A tryptophan, its broad aromatic ring carried on a loop, is the most distinctive residue of this site on a peptidylprolyl isomerase from Sphingomonadales. The loops around it offer prolines, glycines and a mix of polar and charged side chains.

The target sequence is: MVQHTLFLLLIATEVAPAAADPGVVVRFETSKGNIDARLALSDAPVTVCNFLRYALGAHYDGGRFFRTVRSNENASNPVPIDVIQLEARDGEEHDAFGPIPLERTSVTGLTHRTGALSMARWGPDTATSSFSIVVKPSPAMDFGGTRNGDGQGFAVFGYVIRGMDVVRAIHRSPAVAEKLREPVAIRRTVVSNAPKIRESIRKTCSSVVSTN

The starting design, a helical minibinder of 93 residues, is: MSIEERLKQLKKFLKKVKKRIKKEKDKLKDVQFSELEYIMQQLFALAEEVKSPKEEKAIISAYREIKRSTSKDSAIINIDKLLKIIKKIEKKK

Every structure and binding outcome here is a computer prediction, not a measurement.

At the start, the binder's Phe44, Ile59, Ile60 and Tyr63 gather around that tryptophan, the target's Trp122. Helix 2 also meets the target loops bearing Ser76, Gly149 and Ala177, while helix 3 forms salt bridges with the target's Glu92 and Glu93. Each round makes substitutions in the incumbent, the best binder design so far, and is judged against it.

Round 1 changes isoleucine 60 to leucine in helix 3, and predicted recognition of the target is far poorer. Ile60 rests against the target's Trp122, whereas the variant cannot be placed reliably. The two side chains are isomers, which suggests that shape matters among these particular neighbors.

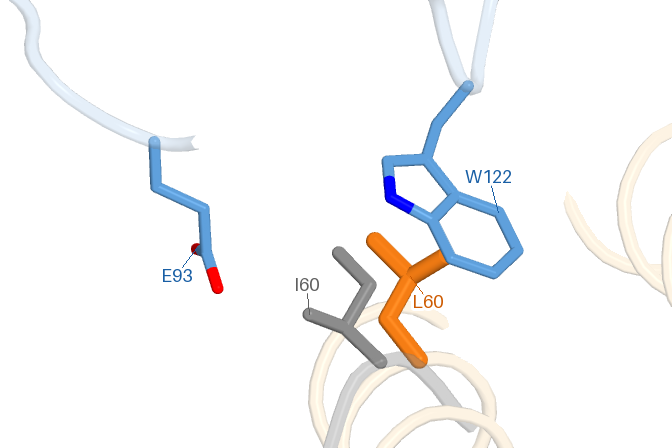
Isoleucine 60 to leucine, overlaid on the earlier pose, with the old side chain gray, the new one orange and the target's Glu93 and Trp122 blue. Only one of the repeated predictions is pictured each time, with dashes for its possible hydrogen bonds; the text follows the consensus of the predictions, so the two can differ.

Round 2 takes tyrosine 63 to asparagine, also in helix 3, and the prediction is much looser binding. Tyr63 lies against the target's Trp122, and no dependable arrangement emerges without it. A small amide probably cannot replace the surface of an aromatic ring.

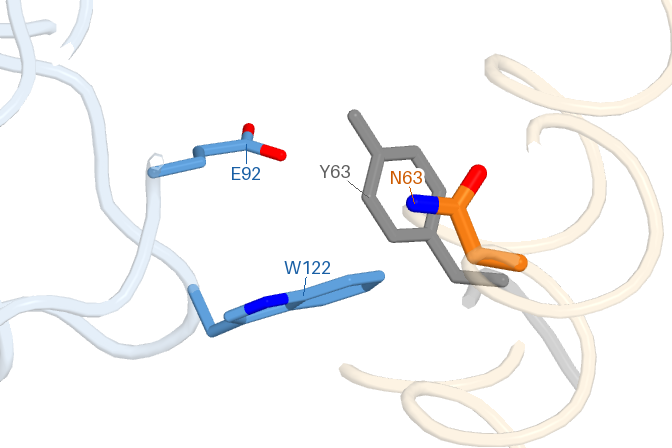
Tyrosine 63 to asparagine, overlaid near the target's Glu92 and Trp122.

When round 3 models glutamine 42 to asparagine in helix 2, the complex is about as stable as before. Gln42 only grazes the target from Thr146 to Gly149, while Asn42 hydrogen-bonds to the Gly149 backbone. Other contacts come and go, including a loss between the binder's Asp30 and the target's Ala177, so the effects may cancel. The incumbent stays.

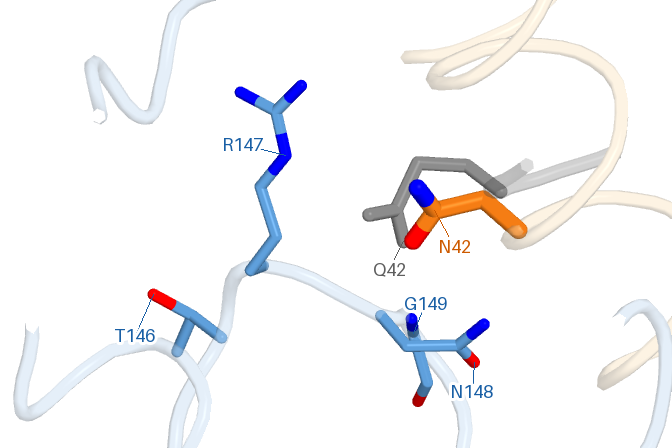
Glutamine 42 to asparagine, beside the target's Thr146 through Gly149.

In round 4, changing phenylalanine 33 to alanine in helix 2 sharply lowers predicted affinity. Phe33 leans on the target's Ala177 and Glu178, and the variant has no clear binding mode. A lone methyl group presumably leaves that surface uncovered.

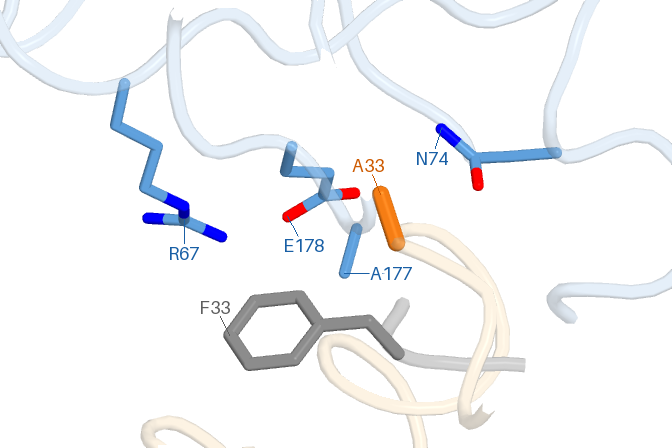
Phenylalanine 33 to alanine, overlaid near the target's Arg67, Asn74, Ala177 and Glu178.

With serine 34 to tyrosine installed in round 5, the design is predicted to be an inferior binder. Ser34, in helix 2, touches the target's Asn74 and hydrogen-bonds to its Asn77. The variant's placement is uncertain, but a bulky ring may not fit where a small hydroxyl does.

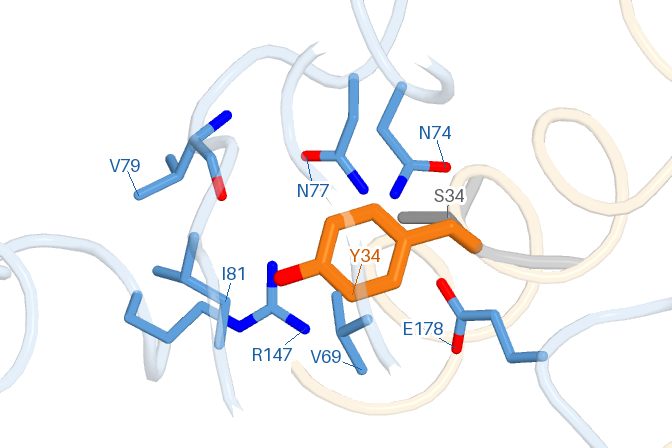
Serine 34 to tyrosine, overlaid among target residues including Asn74, Asn77 and Val79.

For round 6, arginine 20 to threonine in helix 1, we expect weaker binding than the incumbent's. Neither residue keeps a lasting contact with the target, so the contacts do not explain the loss.

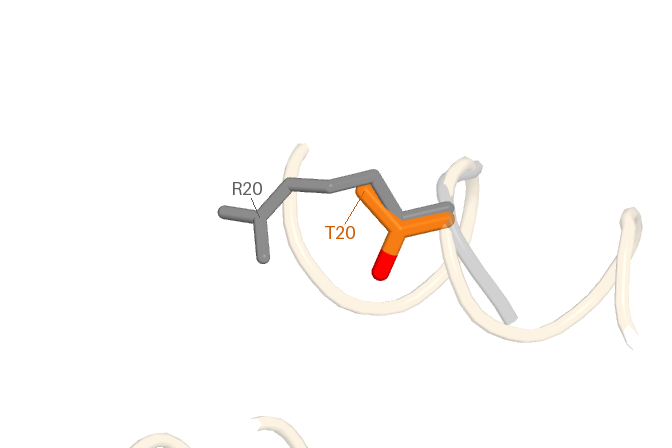
Arginine 20 to threonine, with no target residue close enough to draw.

Round 7 combines aspartate 30 to serine, phenylalanine 44 to isoleucine, isoleucine 60 to valine and tyrosine 63 to aspartate. Computed recognition is far poorer. In the incumbent, Asp30 of helix 2 forms a salt bridge with the target's Arg70, and the other three flank its Trp122. The variant finds no reliable fit. Stripping hydrophobic surface from around the tryptophan is a plausible cause, though no single substitution can be blamed.

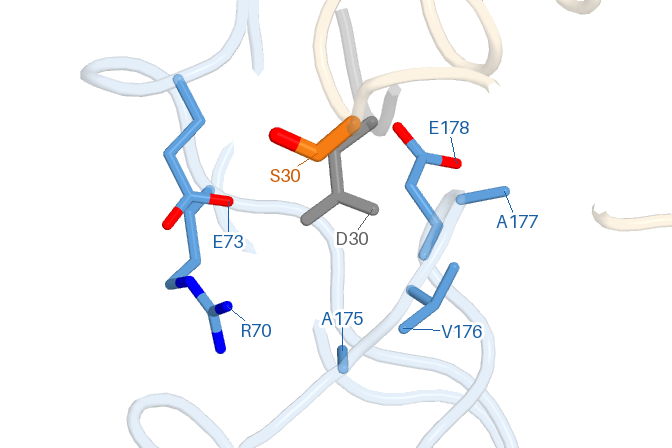
Aspartate 30 to serine, overlaid near the target's Arg70, Glu73, Val176 and Ala177.

Round 8 brings methionine 40 to glutamate, glutamine 42 to methionine, glutamate 48 to lysine and isoleucine 59 to valine. Binding is predicted to be far looser. Beforehand, the binder's Met40 brushes the target's Trp122, Ile59 presses on it, Gln42 skims the Gly149 loop and Glu48 sits near the target's like-charged Asp150. Afterward, the pose is too uncertain to read. A new charge beside the tryptophan may outweigh any relief of repulsion, but the effects cannot be separated.

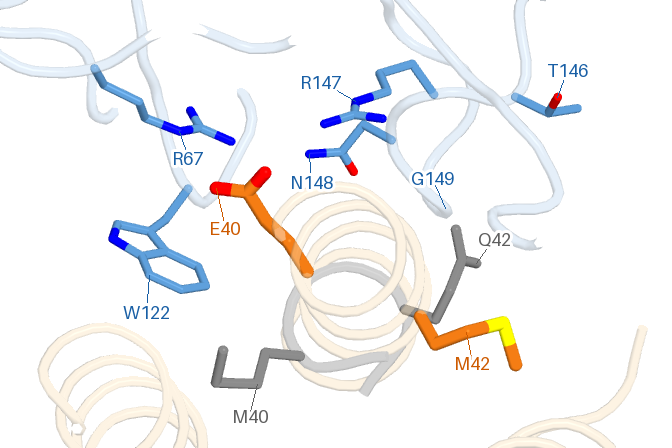
Methionine 40 to glutamate and glutamine 42 to methionine, overlaid near the target's Trp122 and Thr146 through Gly149.

When round 9 models arginine 64 to lysine in helix 3, the complex is essentially unaffected. Lys64 keeps the salt bridge to the target's Glu93 but loses arginine's packing against it, suggesting that the charge is the more useful feature. The incumbent is still the starting design.

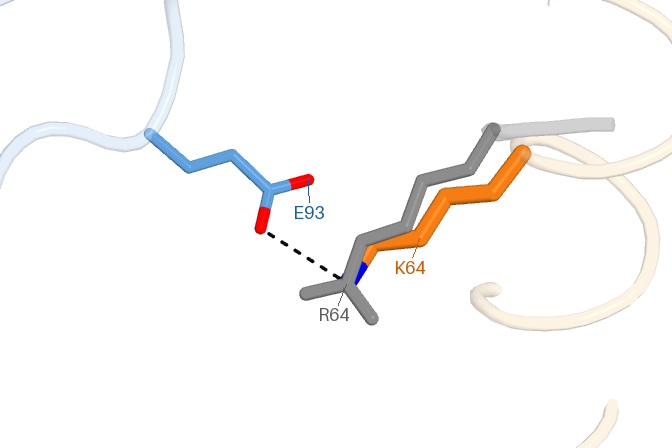
Arginine 64 to lysine, beside the target's Glu93.

In round 10, introducing glutamate 48 to tyrosine in helix 2 greatly raises predicted affinity. Glu48 holds a negative charge close to the target's Asp150, whereas neutral Tyr48 settles against the target's Pro124. Aromatic rings pair well with proline, so the gain probably combines new packing with less repulsion.

The binder also shifts: its Tyr38 gains contact with the target's Ser76, and its Asp30 draws back from the target's Val176 and Ala177. This variant becomes the incumbent.

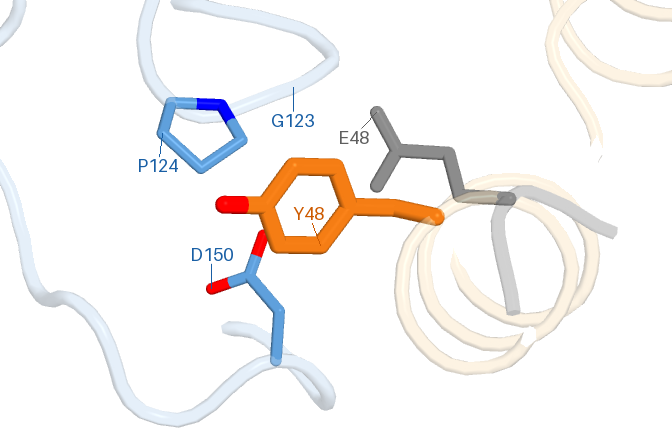
Glutamate 48 to tyrosine, with the target's Gly123, Pro124 and Asp150.

With aspartate 30 to glutamate installed in round 11, the prediction is an inferior binder. Asp30 now only skims the target's Val176, Ala177 and Lys179. The longer Glu30 reaches Val176 more fully, but the binder's Ala45 loses its packing on the target's Gly149. A contact gained locally may thus be paid for farther along the helix.

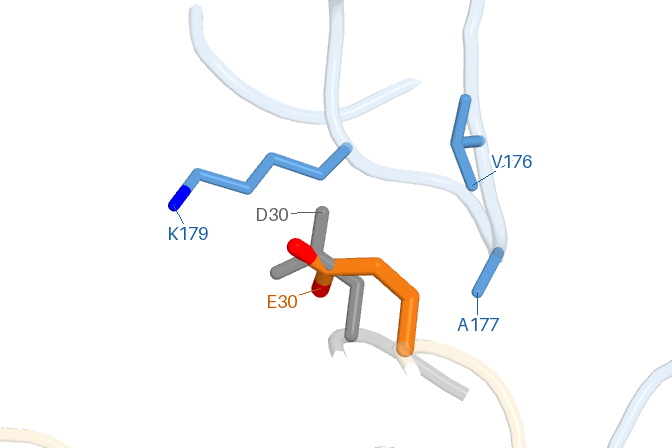
Aspartate 30 to glutamate, with the target's Val176, Ala177 and Lys179.

For round 12, aspartate 30 to asparagine, we expect far weaker binding than the incumbent's. Asn30 loses even aspartate's light touch on the target, and the binder moves, breaking hydrogen bonds from its Ser34 and Glu35 to the target's Ser76. Together with the glutamate result, this suggests that both charge and length matter, although the sparse direct contacts do not show why.

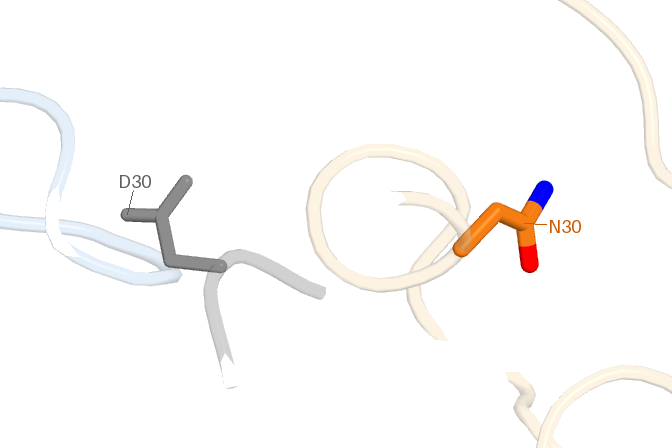
Aspartate 30 to asparagine, with no target residue within drawing range.

In round 13, phenylalanine 13 to arginine in helix 1, predicted recognition of the target is better. Phe13 touches the target's Pro78 in the starting design but has no stable partner in the incumbent. Arg13 hydrogen-bonds to the backbone of the target's Ser76, and the binder's Glu35 gains a bond to that serine as Ser34 loses one. A long hydrogen-bond donor seems better suited to reaching this loop, and Arg13 is carried forward.

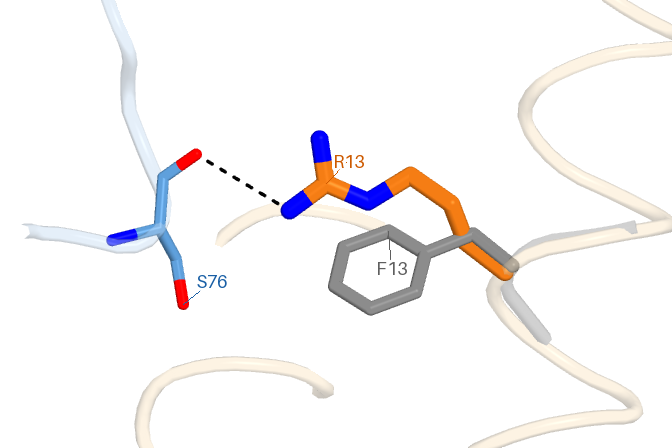
Phenylalanine 13 to arginine, beside the target's Ser76.

Round 14 changes aspartate 30 to leucine, tyrosine 38 to asparagine, glutamine 41 to methionine and tyrosine 48 to leucine, all in helix 2. Modeled binding is far looser. In the incumbent, Tyr38 covers the target's Ser76 through Pro78, Gln41 meets its Trp122 and Tyr48 its Pro124. The variant has no trustworthy placement. Losing two rings and the sensitive Asp30 could all contribute, in unknown shares.

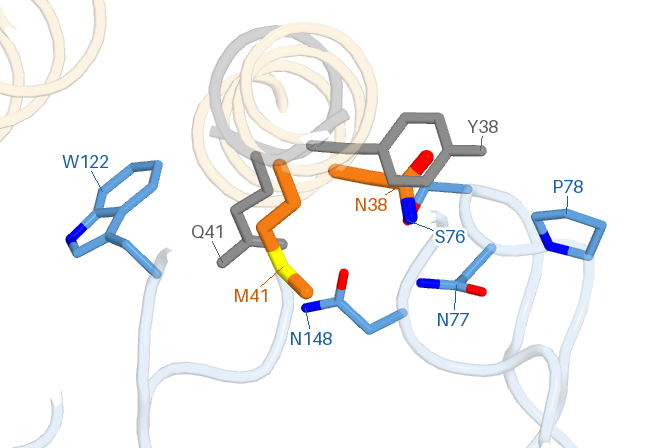
Tyrosine 38 to asparagine and glutamine 41 to methionine, with the target's Ser76 through Pro78, Trp122 and Asn148.

When round 15 models glutamine 42 to glutamate, phenylalanine 44 to tyrosine, glutamate 49 to lysine and isoleucine 60 to leucine, the computed complex is stabilized. Where the binder's Gln42 and Glu49 make only glancing contact, Glu42 hydrogen-bonds to the target's Gly149 backbone and Lys49 lies against its Asp150, plausibly a better match of charge. Tyr44 and Leu60 preserve the packing on the target's Trp122. Elsewhere, the binder's Arg6 and Tyr48 gain contacts with the target's Gly149 and Asp150 respectively, while Tyr63 lets go of the target's Glu92 and Glu93.

All four substitutions enter the incumbent, and none can claim the credit alone. Notice that Leu60, so damaging by itself in round 1, is accommodated here, perhaps because its neighbors and the pose have changed.

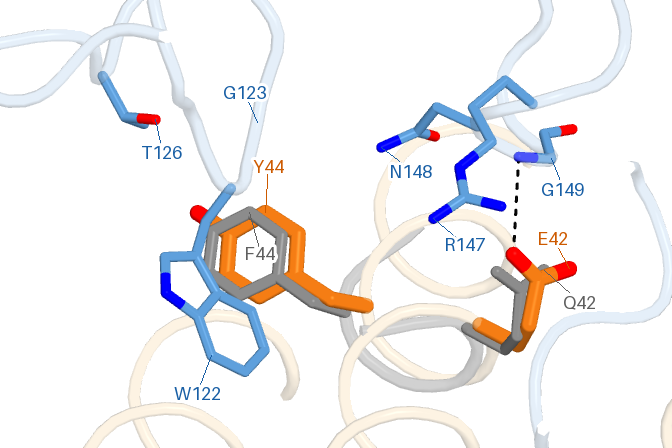
Phenylalanine 44 to tyrosine and glutamine 42 to glutamate, with target residues including Trp122, Gly123 and Gly149.

Round 16 introduces arginine 6 to lysine, lysine 49 to leucine, glutamate 55 to leucine and alanine 58 to glutamate, leaving predicted affinity about the same. In helix 1, Lys6 loses arginine's hydrogen bond and packing at the target's Gly149. Leu49 still touches the target's Asp150, and positions 55 and 58 in helix 3 stay clear of the interface. A new salt bridge from the binder's Lys67 to the target's Glu93 may offset the loss. The incumbent stands.

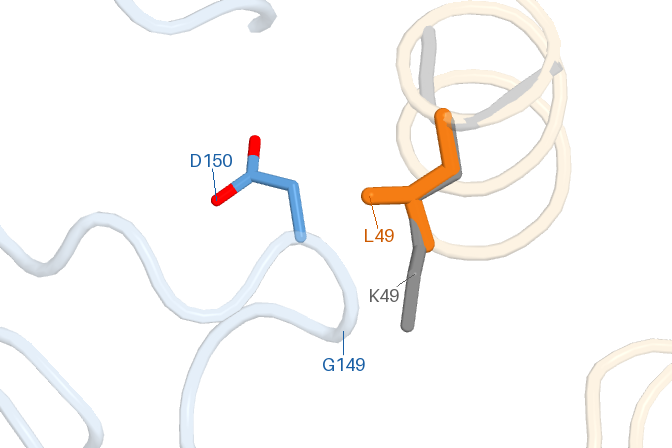
Lysine 49 to leucine, with the target's Gly149 and Asp150.

The best design overall comes from round 15 and is predicted to bind far better than the start. It carries Arg13, Glu42, Tyr44, Tyr48, Lys49 and Leu60, and its sequence is: MSIEERLKQLKKRLKKVKKRIKKEKDKLKDVQFSELEYIMQELYALAYKVKSPKEEKAILSAYREIKRSTSKDSAIINIDKLLKIIKKIEKKK

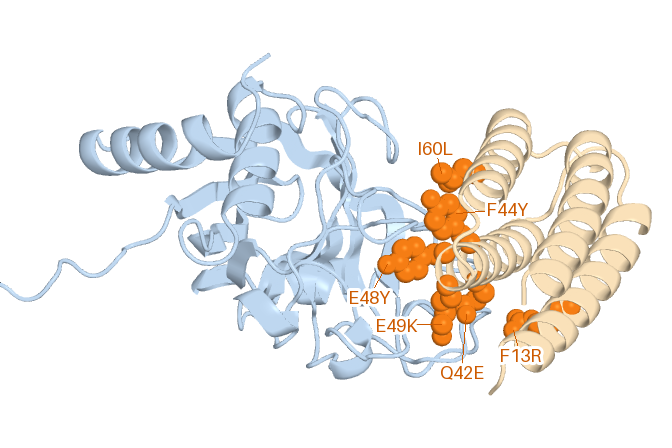
The whole final complex, with the target pale blue, the binder pale orange and side chains that differ from the start as orange spheres.

The predictions favor a binder that surrounds the target's Trp122 with substantial, uncharged side chains: aromatic rings at 44 and 63, supported by Met40, Gln41 and a branched hydrophobic residue at 60 whose best shape depends on context. They also favor tyrosines at 38 and 48, against the target's Pro78 and Pro124. Replacing the acid at 48 with tyrosine gives the clearest single gain.

Around this core, the favored design reaches loop backbones with long polar side chains: Arg13 to the target's Ser76, and Arg6 and Glu42 to its Gly149. Of these, only Arg13 shows a benefit in isolation. Positive charges at binder positions 64 and 67 complement the target's Glu93 and Glu92, while position 49 appears to accept lysine or leucine.

The predictions argue against small or charged replacements around the tryptophan, an acid at 48 facing the target's Asp150 and, at least in the starting pose, trimming the binder's Phe33 to alanine or enlarging its Ser34 to tyrosine. They also favor keeping the binder's Arg20 and Asp30, a reminder that a residue with little direct contact is not necessarily free to change.